# Reading a minibinder's interface with holo-[acyl-carrier-protein] synthase

The starting design is a helical minibinder of 63 residues that lays its first two helices across the β-strands of its target, holo-[acyl-carrier-protein] synthase from Eisenbacteria bacterium.

Target sequence: MAIRGIGVDVVKVDRLVDSLERFGKRLENRLFTEAELDYCRRHMNPIPHLAARFAAKEAAFKAIGTGLSAGVGWKQAEVIQPGGQQPRLEFHGAALERFRALGGQHTHVSITHDGGLAIACVVIES

Starting binder: MSEEERIVELVIKALKGLFEKIPDPEVQDKVMEAVKEAMKNYLNDEGLKKLDERYEKVKAEIN

The predicted pose of the binder on its target:
Amino acid sequence: MAIRGIGVDVVKVDRLVDSLERFGKRLENRLFTEAELDYCRRHMNPIPHLAARFAAKEAAFKAIGTGLSAGVGWKQAEVIQPGGQQPRLEFHGAALERFRALGGQHTHVSITHDGGLAIACVVIES
Amino acid sequence: MSEEERIVELVIKALKGLFEKIPDPEVQDKVMEAVKEAMKNYLNDEGLKKLDERYEKVKAEIN
Repeated sequence: MAIRGIGVDVVKVDRLVDSLERFGKRLENRLFTEAELDYCRRHMNPIPHLAARFAAKEAAFKAIGTGLSAGVGWKQAEVIQPGGQQPRLEFHGAALERFRALGGQHTHVSITHDGGLAIACVVIES
Repeated sequence: MSEEERIVELVIKALKGLFEKIPDPEVQDKVMEAVKEAMKNYLNDEGLKKLDERYEKVKAEIN
């Protein structure tokens, strides 16, 4: 087992709120899949959960070494959290191709939020 | 607590959650090193020192 990539990202929740207020549902739908939005909206306050998913996507793109480059889009790193269990991260499209090119076979994600901050850590291993 | 202290505690919580999924100590050490390096973008010198101190406690708790 070998590490193929690691990414960490910290998000200030109020910065995401400001962007969503300015750009509305177009931004929301660009950043998040319907499944991600559905999960977050089940909470009394969905915002910290959205911020955590945003951080997870940023961390994921750092982990595959691309950032948001040509062909890699926000929905190509997706947080899956069925029934409120521990989250998983899945890659799609061009991001999945980069993940495979790294020799990635497993992805681990940890997401935490508190006090107006969200953090995500992503580890890719073979 | 200060923003730096809050960030440090969030990082430590995230690492503990991650290590529940990654039991291999050699991989955990590599993850800790990479996370510490990444956190230089978010923490000043005092925050990085506190993060180092908290890292050592986490490593002791795991091993």

Every structure and outcome here reflects a computer's prediction of the interface, with nothing measured in a lab.

On binder helix 1, Leu10 rests against target Thr112, His113, Asp114 and Leu117, while Leu18 covers target His108, Val109, Ser110 and Val123. Helix 2 follows a hydrophobic strip formed by target Ile3, Ile6, Val8 and Val10. Each mutant is built on and compared with the current lead, the best design so far. Substitutions always refer to the binder.

## 1. Ile7→Leu and Lys21→Ile

Ile7 touches target Leu117, and Lys21 hydrogen-bonds to the backbone of target Pro87 and Val109. Changing them to leucine and isoleucine, respectively, is predicted to be neutral, so the starting design remains the lead.

Leu7 adds target Val10, while Ile21 gives up the hydrogen bonds and lies against target Gln86 and His108. Gains and losses may cancel, or neither may matter much.

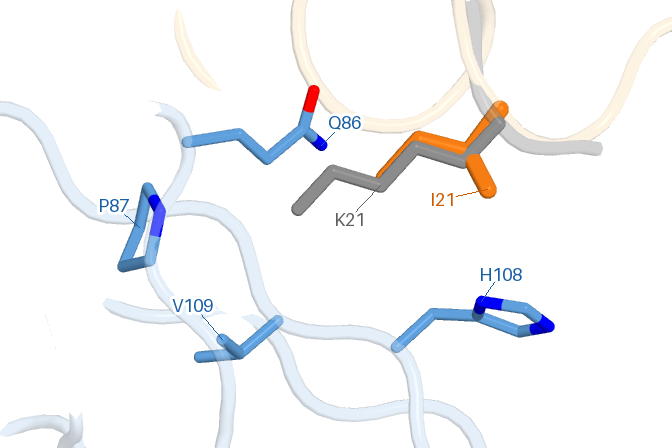
Lys21→Ile, with the old side chain in gray, the new one in orange, and target Gln86, Pro87, His108 and Val109 in blue. Here and below, any dashes link polar atoms that lie close in one sampled model; the discussion ignores those that don't recur across predictions.

## 2. Val35→Trp

Val35, which sits against target Val8 from helix 2, becomes tryptophan. The mutant is predicted to bind more weakly and is set aside.

The indole keeps Val8 and reaches target Ile119, Ala120 and Cys121, but binder Leu18 loses target Val109. A ring this large may disturb the seating of the neighboring helix.

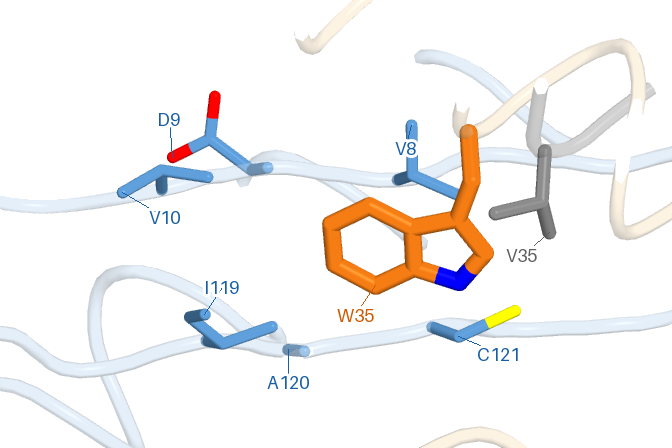
Val35→Trp among target Val8, Ile119, Ala120 and Cys121.

## 3. Ala14→Gly and Val27→Ile

Ala14 makes a backbone hydrogen bond to target Ser110, and Val27 touches target Ile3. With glycine at 14 and isoleucine at 27, predicted binding is essentially unchanged, and neither is kept.

Both interactions survive, which may explain the tolerance. Nearby, binder Leu10 trades its packing against target Thr112 for a backbone hydrogen bond, and Leu18 picks up target Cys121.

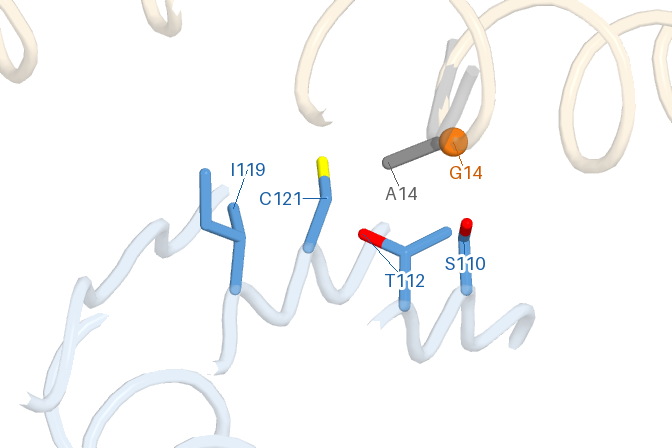
Ala14→Gly beside target Ser110, Thr112, Ile119 and Cys121.

## 4. Leu18→Arg

Arginine replaces the leucine covering target His108, Val109, Ser110 and Val123. This is predicted to be strongly deleterious, and the lead keeps leucine.

The binder can no longer be placed reliably. The likely cause is the cost of stripping water from a charged group and burying it where a hydrocarbon fits.

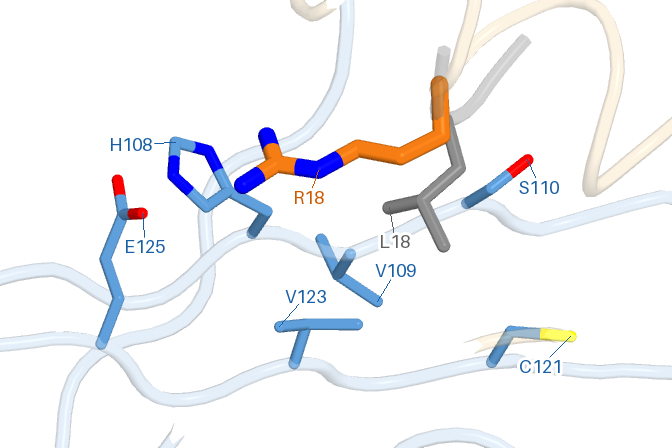
Leu18→Arg, overlaid on the earlier design's pose, near target His108, Val109, Ser110 and Val123.

## 5. Leu10→Pro and Val27→Thr

Leu10, against target Thr112, His113, Asp114 and Leu117, becomes proline, while Val27, against target Ile3, becomes threonine. The pair is far inferior by the score and is dropped.

No dependable binding arrangement emerges. Proline lacks the amide hydrogen a helix needs and probably distorts helix 1, though the more polar threonine could contribute.

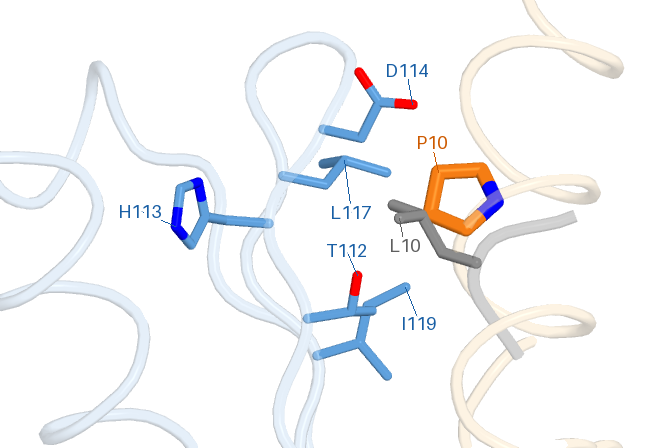
Leu10→Pro facing target Thr112, His113, Asp114 and Leu117.

## 6. Val31→Trp

On helix 2, Val31 meets target Val123. With tryptophan here, the binder is predicted to bind more weakly, so valine stays.

Trp31 touches target Ile3 as well as Val123, but binder Ile22 loses that valine and binder Lys30 loses that isoleucine. The ring seems to win its contacts by crowding out its neighbors.

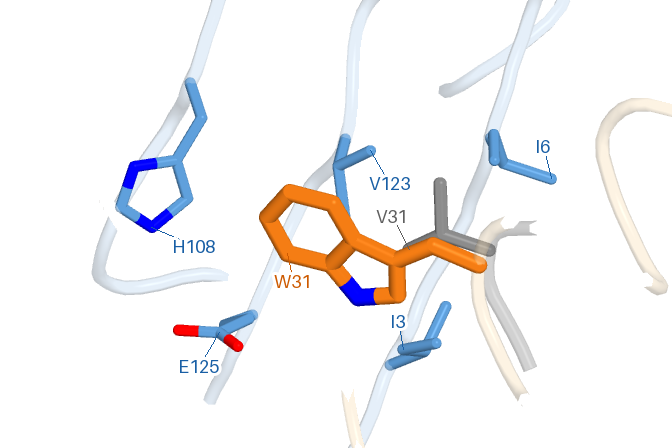
Val31→Trp near target Ile3, Ile6 and Val123.

## 7. Leu10→Ser and Ala38→Pro

Serine replaces Leu10 at the patch around target Thr112 and Leu117, and proline replaces Ala38 over target Val8. Much weaker binding is predicted, and both are discarded.

The binder's position becomes uncertain. Serine removes hydrophobic surface from helix 1 and proline may kink helix 2; either could be responsible.

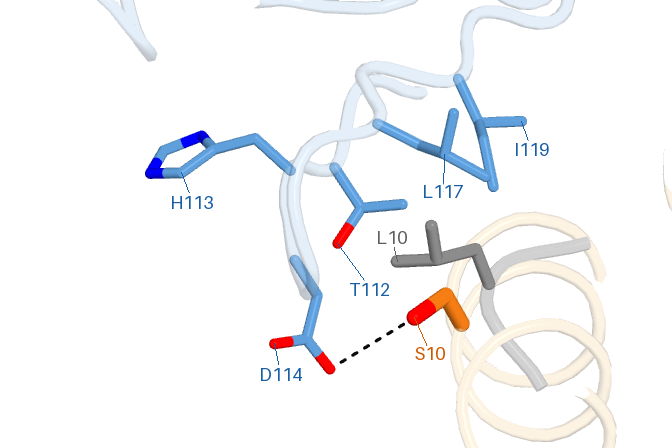
Leu10→Ser opposite target Thr112, His113, Asp114 and Leu117.

## 8. Leu18→Phe and Asp24→His

Leu18, on target His108, Val109, Ser110 and Val123, becomes phenylalanine. Asp24, a loop residue with no steady partner on the target, becomes histidine. Together they are predicted to be deleterious and are not carried forward.

His24 reaches target Met1, but Phe18 loses target Val109 and binder Ile22 loses target Val123. A rigid ring may fit poorly at 18, although the two effects cannot be separated.

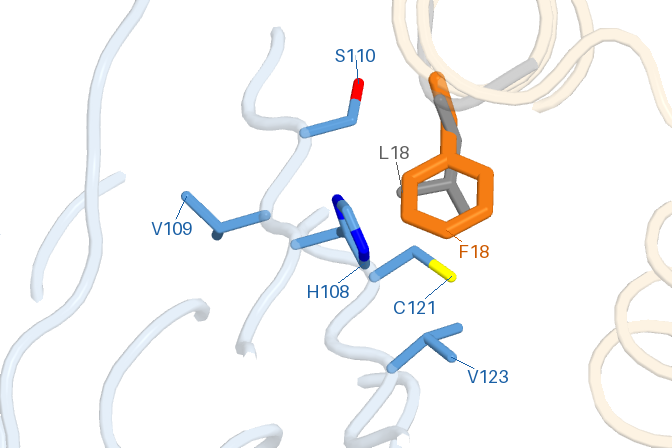
Leu18→Phe with target His108, Val109, Ser110 and Val123.

## 9. Val31→Ala

Val31, the partner of target Val123, shrinks to alanine. By the score, this mutant is inferior to the current lead, which stands.

Ala31 only grazes target Ile3 and Ile6, and binder Leu18 loses target Val109 and Ser110. Taken with the tryptophan result, this suggests that position 31 needs a medium-sized side chain.

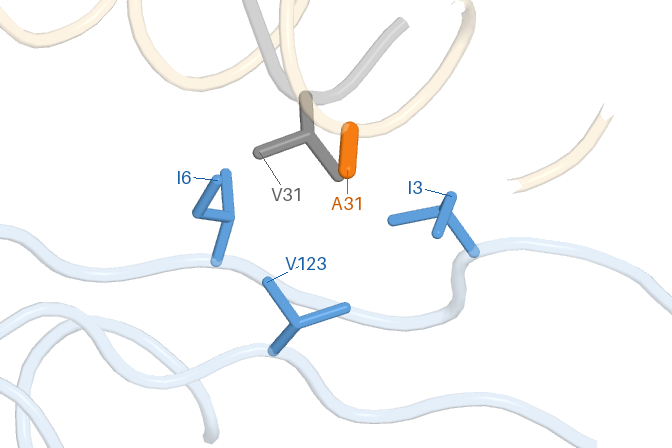
Val31→Ala alongside target Ile3, Ile6 and Val123.

## 10. Leu18→Met

Methionine takes the place of Leu18 over target His108, Val109, Ser110 and Val123. The prediction is neutral, and leucine is retained.

Met18 preserves all those contacts and adds target Cys121. Being flexible, uncharged and close to leucine in size, it can probably fill the same space.

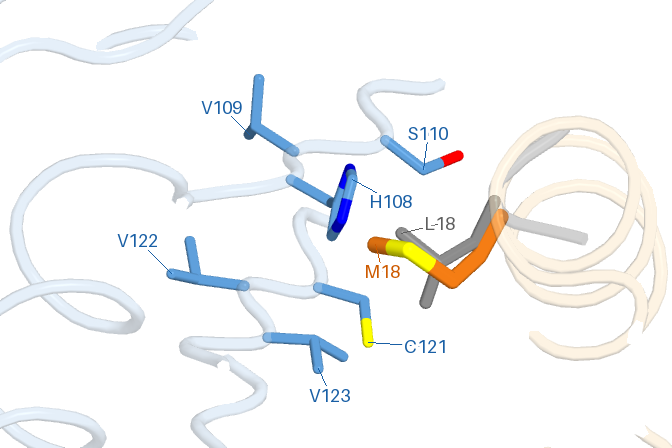
Leu18→Met against target His108, Ser110, Cys121 and Val123.

## 11. Ala38→Phe

Ala38 offers only a methyl group to target Val8. Given phenylalanine instead, the mutant is predicted to bind more tightly and becomes the current lead.

The ring spreads across target Ile6, Gly7, Val8 and Lys62. It apparently covers surface that alanine leaves open, enough to outweigh binder Lys30 losing target Ile3 and binder Met39 losing target Val10.

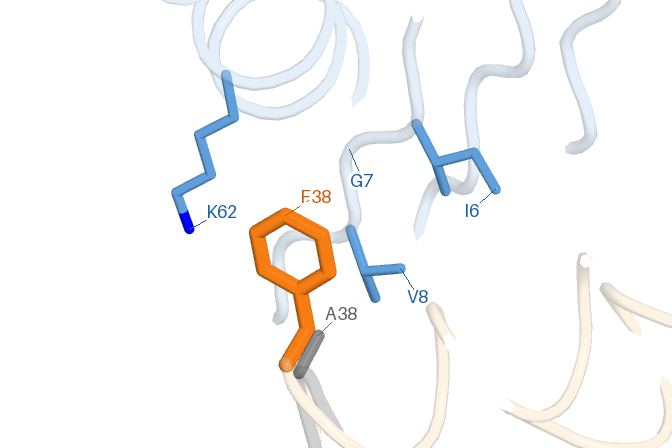
Ala38→Phe with target Ile6, Gly7, Val8 and Lys62.

## 12. Lys13→Gln

Lys13 leans on target Thr112 from helix 1. Glutamine here leaves the design level by the score and is not adopted.

Gln13 merely brushes target Ser110 and Thr112, while binder Ile7 gains target Val10 and Val31 gains target Ile6. The positive charge at 13 appears dispensable.

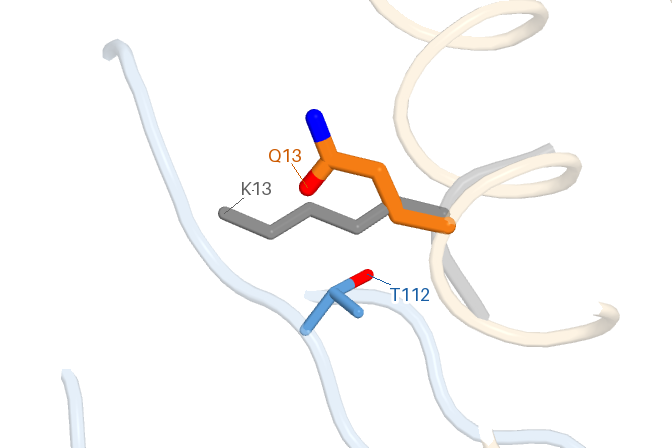
Lys13→Gln next to target Thr112.

## 13. Val27→Lys

In the current lead, Val27 touches target Met1 and Ile3. Substituting lysine is predicted to be beneficial, and it joins Phe38 in a new lead.

Lys27 still lies against target Ile3, hydrogen-bonds to the backbone of Met1 and forms a salt bridge with Glu125. Its hydrocarbon stem probably does valine's job while its charged tip reaches polar partners. Binder Lys30 and Met39 also regain their contacts.

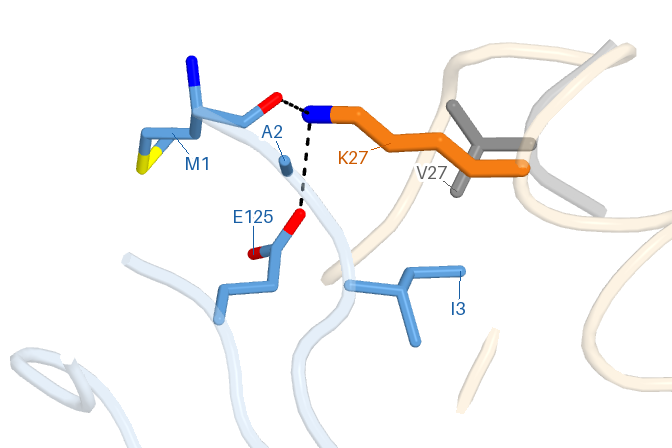
Val27→Lys among target Met1, Ala2, Ile3 and Glu125.

## 14. Leu10→Met and Ala14→Ile

Leu10 now touches target Asp114, Leu117 and Ile119, with a backbone hydrogen bond to Thr112; Ala14 has just its backbone bond to target Ser110. With methionine at 10 and isoleucine at 14, the mutant is superior by the score, and both enter the lead.

Met10 lies along target Thr112, His113, Asp114, Leu117 and Ile119. Ile14 keeps its hydrogen bond and packs against target Ser110, Ile111, Thr112 and Ile119. Fuller coverage of these strands probably offsets losses elsewhere, including binder Glu3's salt bridge to target Lys12. Neither substitution can be credited alone.

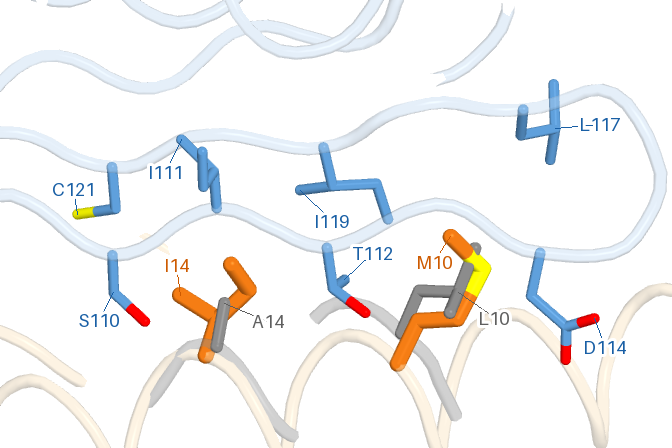
Leu10→Met and Ala14→Ile over target Ser110, Ile111, Thr112, Asp114, Leu117 and Ile119.

## 15. Arg6→Leu and Asp52→Ser

Arg6, which touches target Gly115 and forms a salt bridge with Asp114, becomes leucine. Asp52, on helix 3 with no lasting target contact, becomes serine. The combination is predicted to be neutral, leaving the lead unchanged.

Leu6 touches target Asp114, Gly115 and Leu117, and Ser52 stays unengaged. Binder Glu3 recovers its salt bridge to target Lys12, perhaps compensating for the one lost.

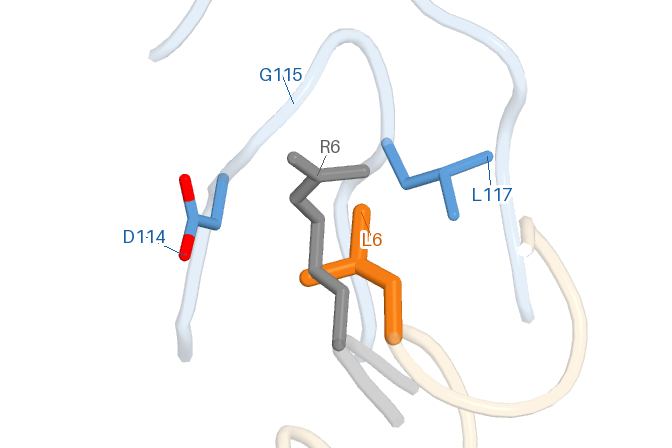
Arg6→Leu beside target Asp114, Gly115 and Leu117.

## 16. Glu4→Asn and Lys21→Glu

Glu4, without a steady target contact, becomes asparagine, and Lys21, now resting on target His108, becomes glutamate. Predicted binding is about the same, and neither is kept.

Asn4 finds no partner, while Glu21 stays against the histidine and adds a hydrogen bond to it. That bond may gain little because it competes with water.

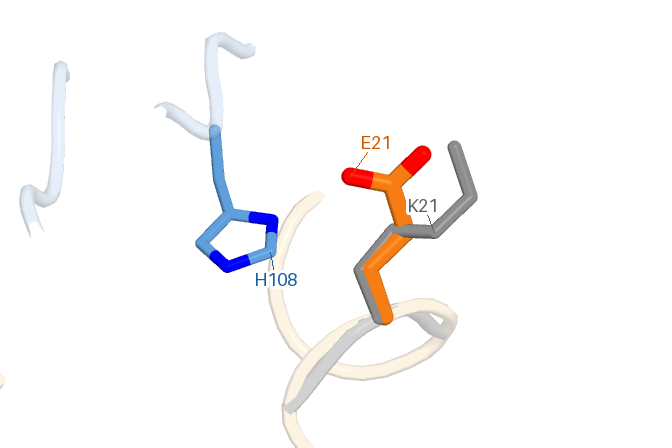
Lys21→Glu next to target His108.

## 17. Val31→Ile

Val31, still against target Val123, grows by one carbon to isoleucine. The mutant is comparable by the score, so the current lead holds.

Ile31 adds target Ile3 without costing its neighbors any contacts, consistent with a site that accepts medium aliphatic side chains.

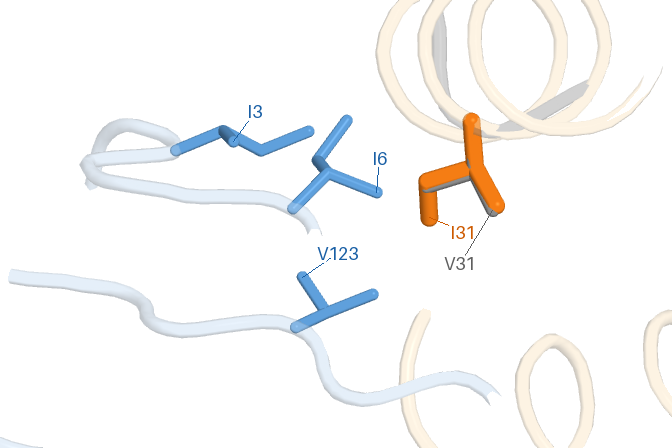
Val31→Ile near target Ile3, Ile6 and Val123.

## 18. Glu4→Asn

Glu4, on helix 1 with no regular target partner, changes to asparagine on its own. This is predicted to be neutral and is not retained.

Asn4 likewise makes no steady contact, which is probably why the change matters so little.

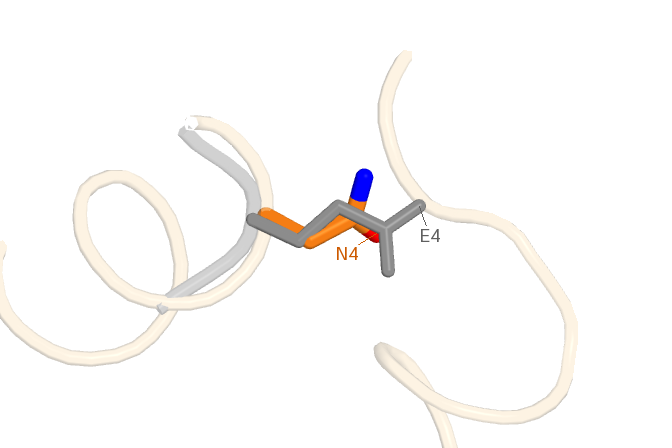
Glu4→Asn, with no target residue close enough to draw.

## What this target wants from a binder

The best design is mutant 14, carrying Leu10→Met, Ala14→Ile, Val27→Lys and Ala38→Phe. It is predicted to bind far more tightly than the starting design, and its interface is modelled with confidence.

Final binder: MSEEERIVEMVIKILKGLFEKIPDPEKQDKVMEAVKEFMKNYLNDEGLKKLDERYEKVKAEIN

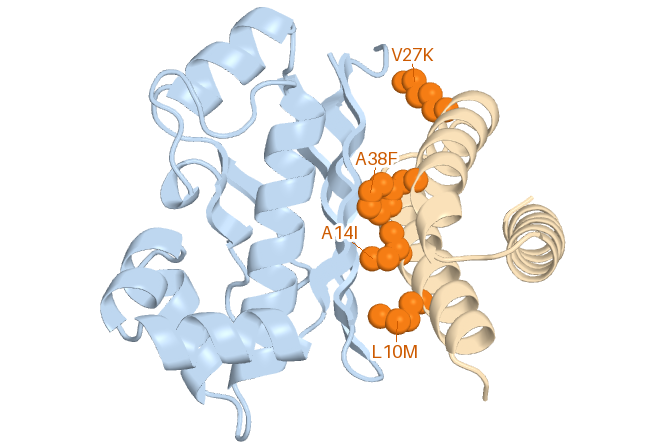
The final complex, with the target in pale blue, the binder in pale orange and side chains that differ from the start as orange spheres.

The predictions favor two intact helices presenting a mostly hydrophobic face to the target's strands. On helix 1, positions 10, 14 and 18 carry the interface. Methionine at 10 and isoleucine at 14 are favored as a pair around target Thr112 and Ile119. Position 18 suits leucine or methionine against target His108 and Val123.

On helix 2, the preferred size depends on the site: valine or isoleucine at 31, valine over tryptophan at 35, and phenylalanine over alanine at 38, where the ring lies on target Val8, Asp9 and Val10 in the final model. At 27, the predictions favor a lysine that can rest on target Ile3 while reaching Glu125. Binder positions 4, 6, 13, 21 and 52 appear tolerant of the substitutions tried.

The predictions argue against arginine at 18, tryptophan at 31 or 35, and alanine at 31. Helical prolines, serine at 10 and phenylalanine at 18 are also suspect, though each appears only alongside another substitution. Extra contacts alone do not ensure tighter predicted binding: a side chain also has to suit the space and chemistry around it.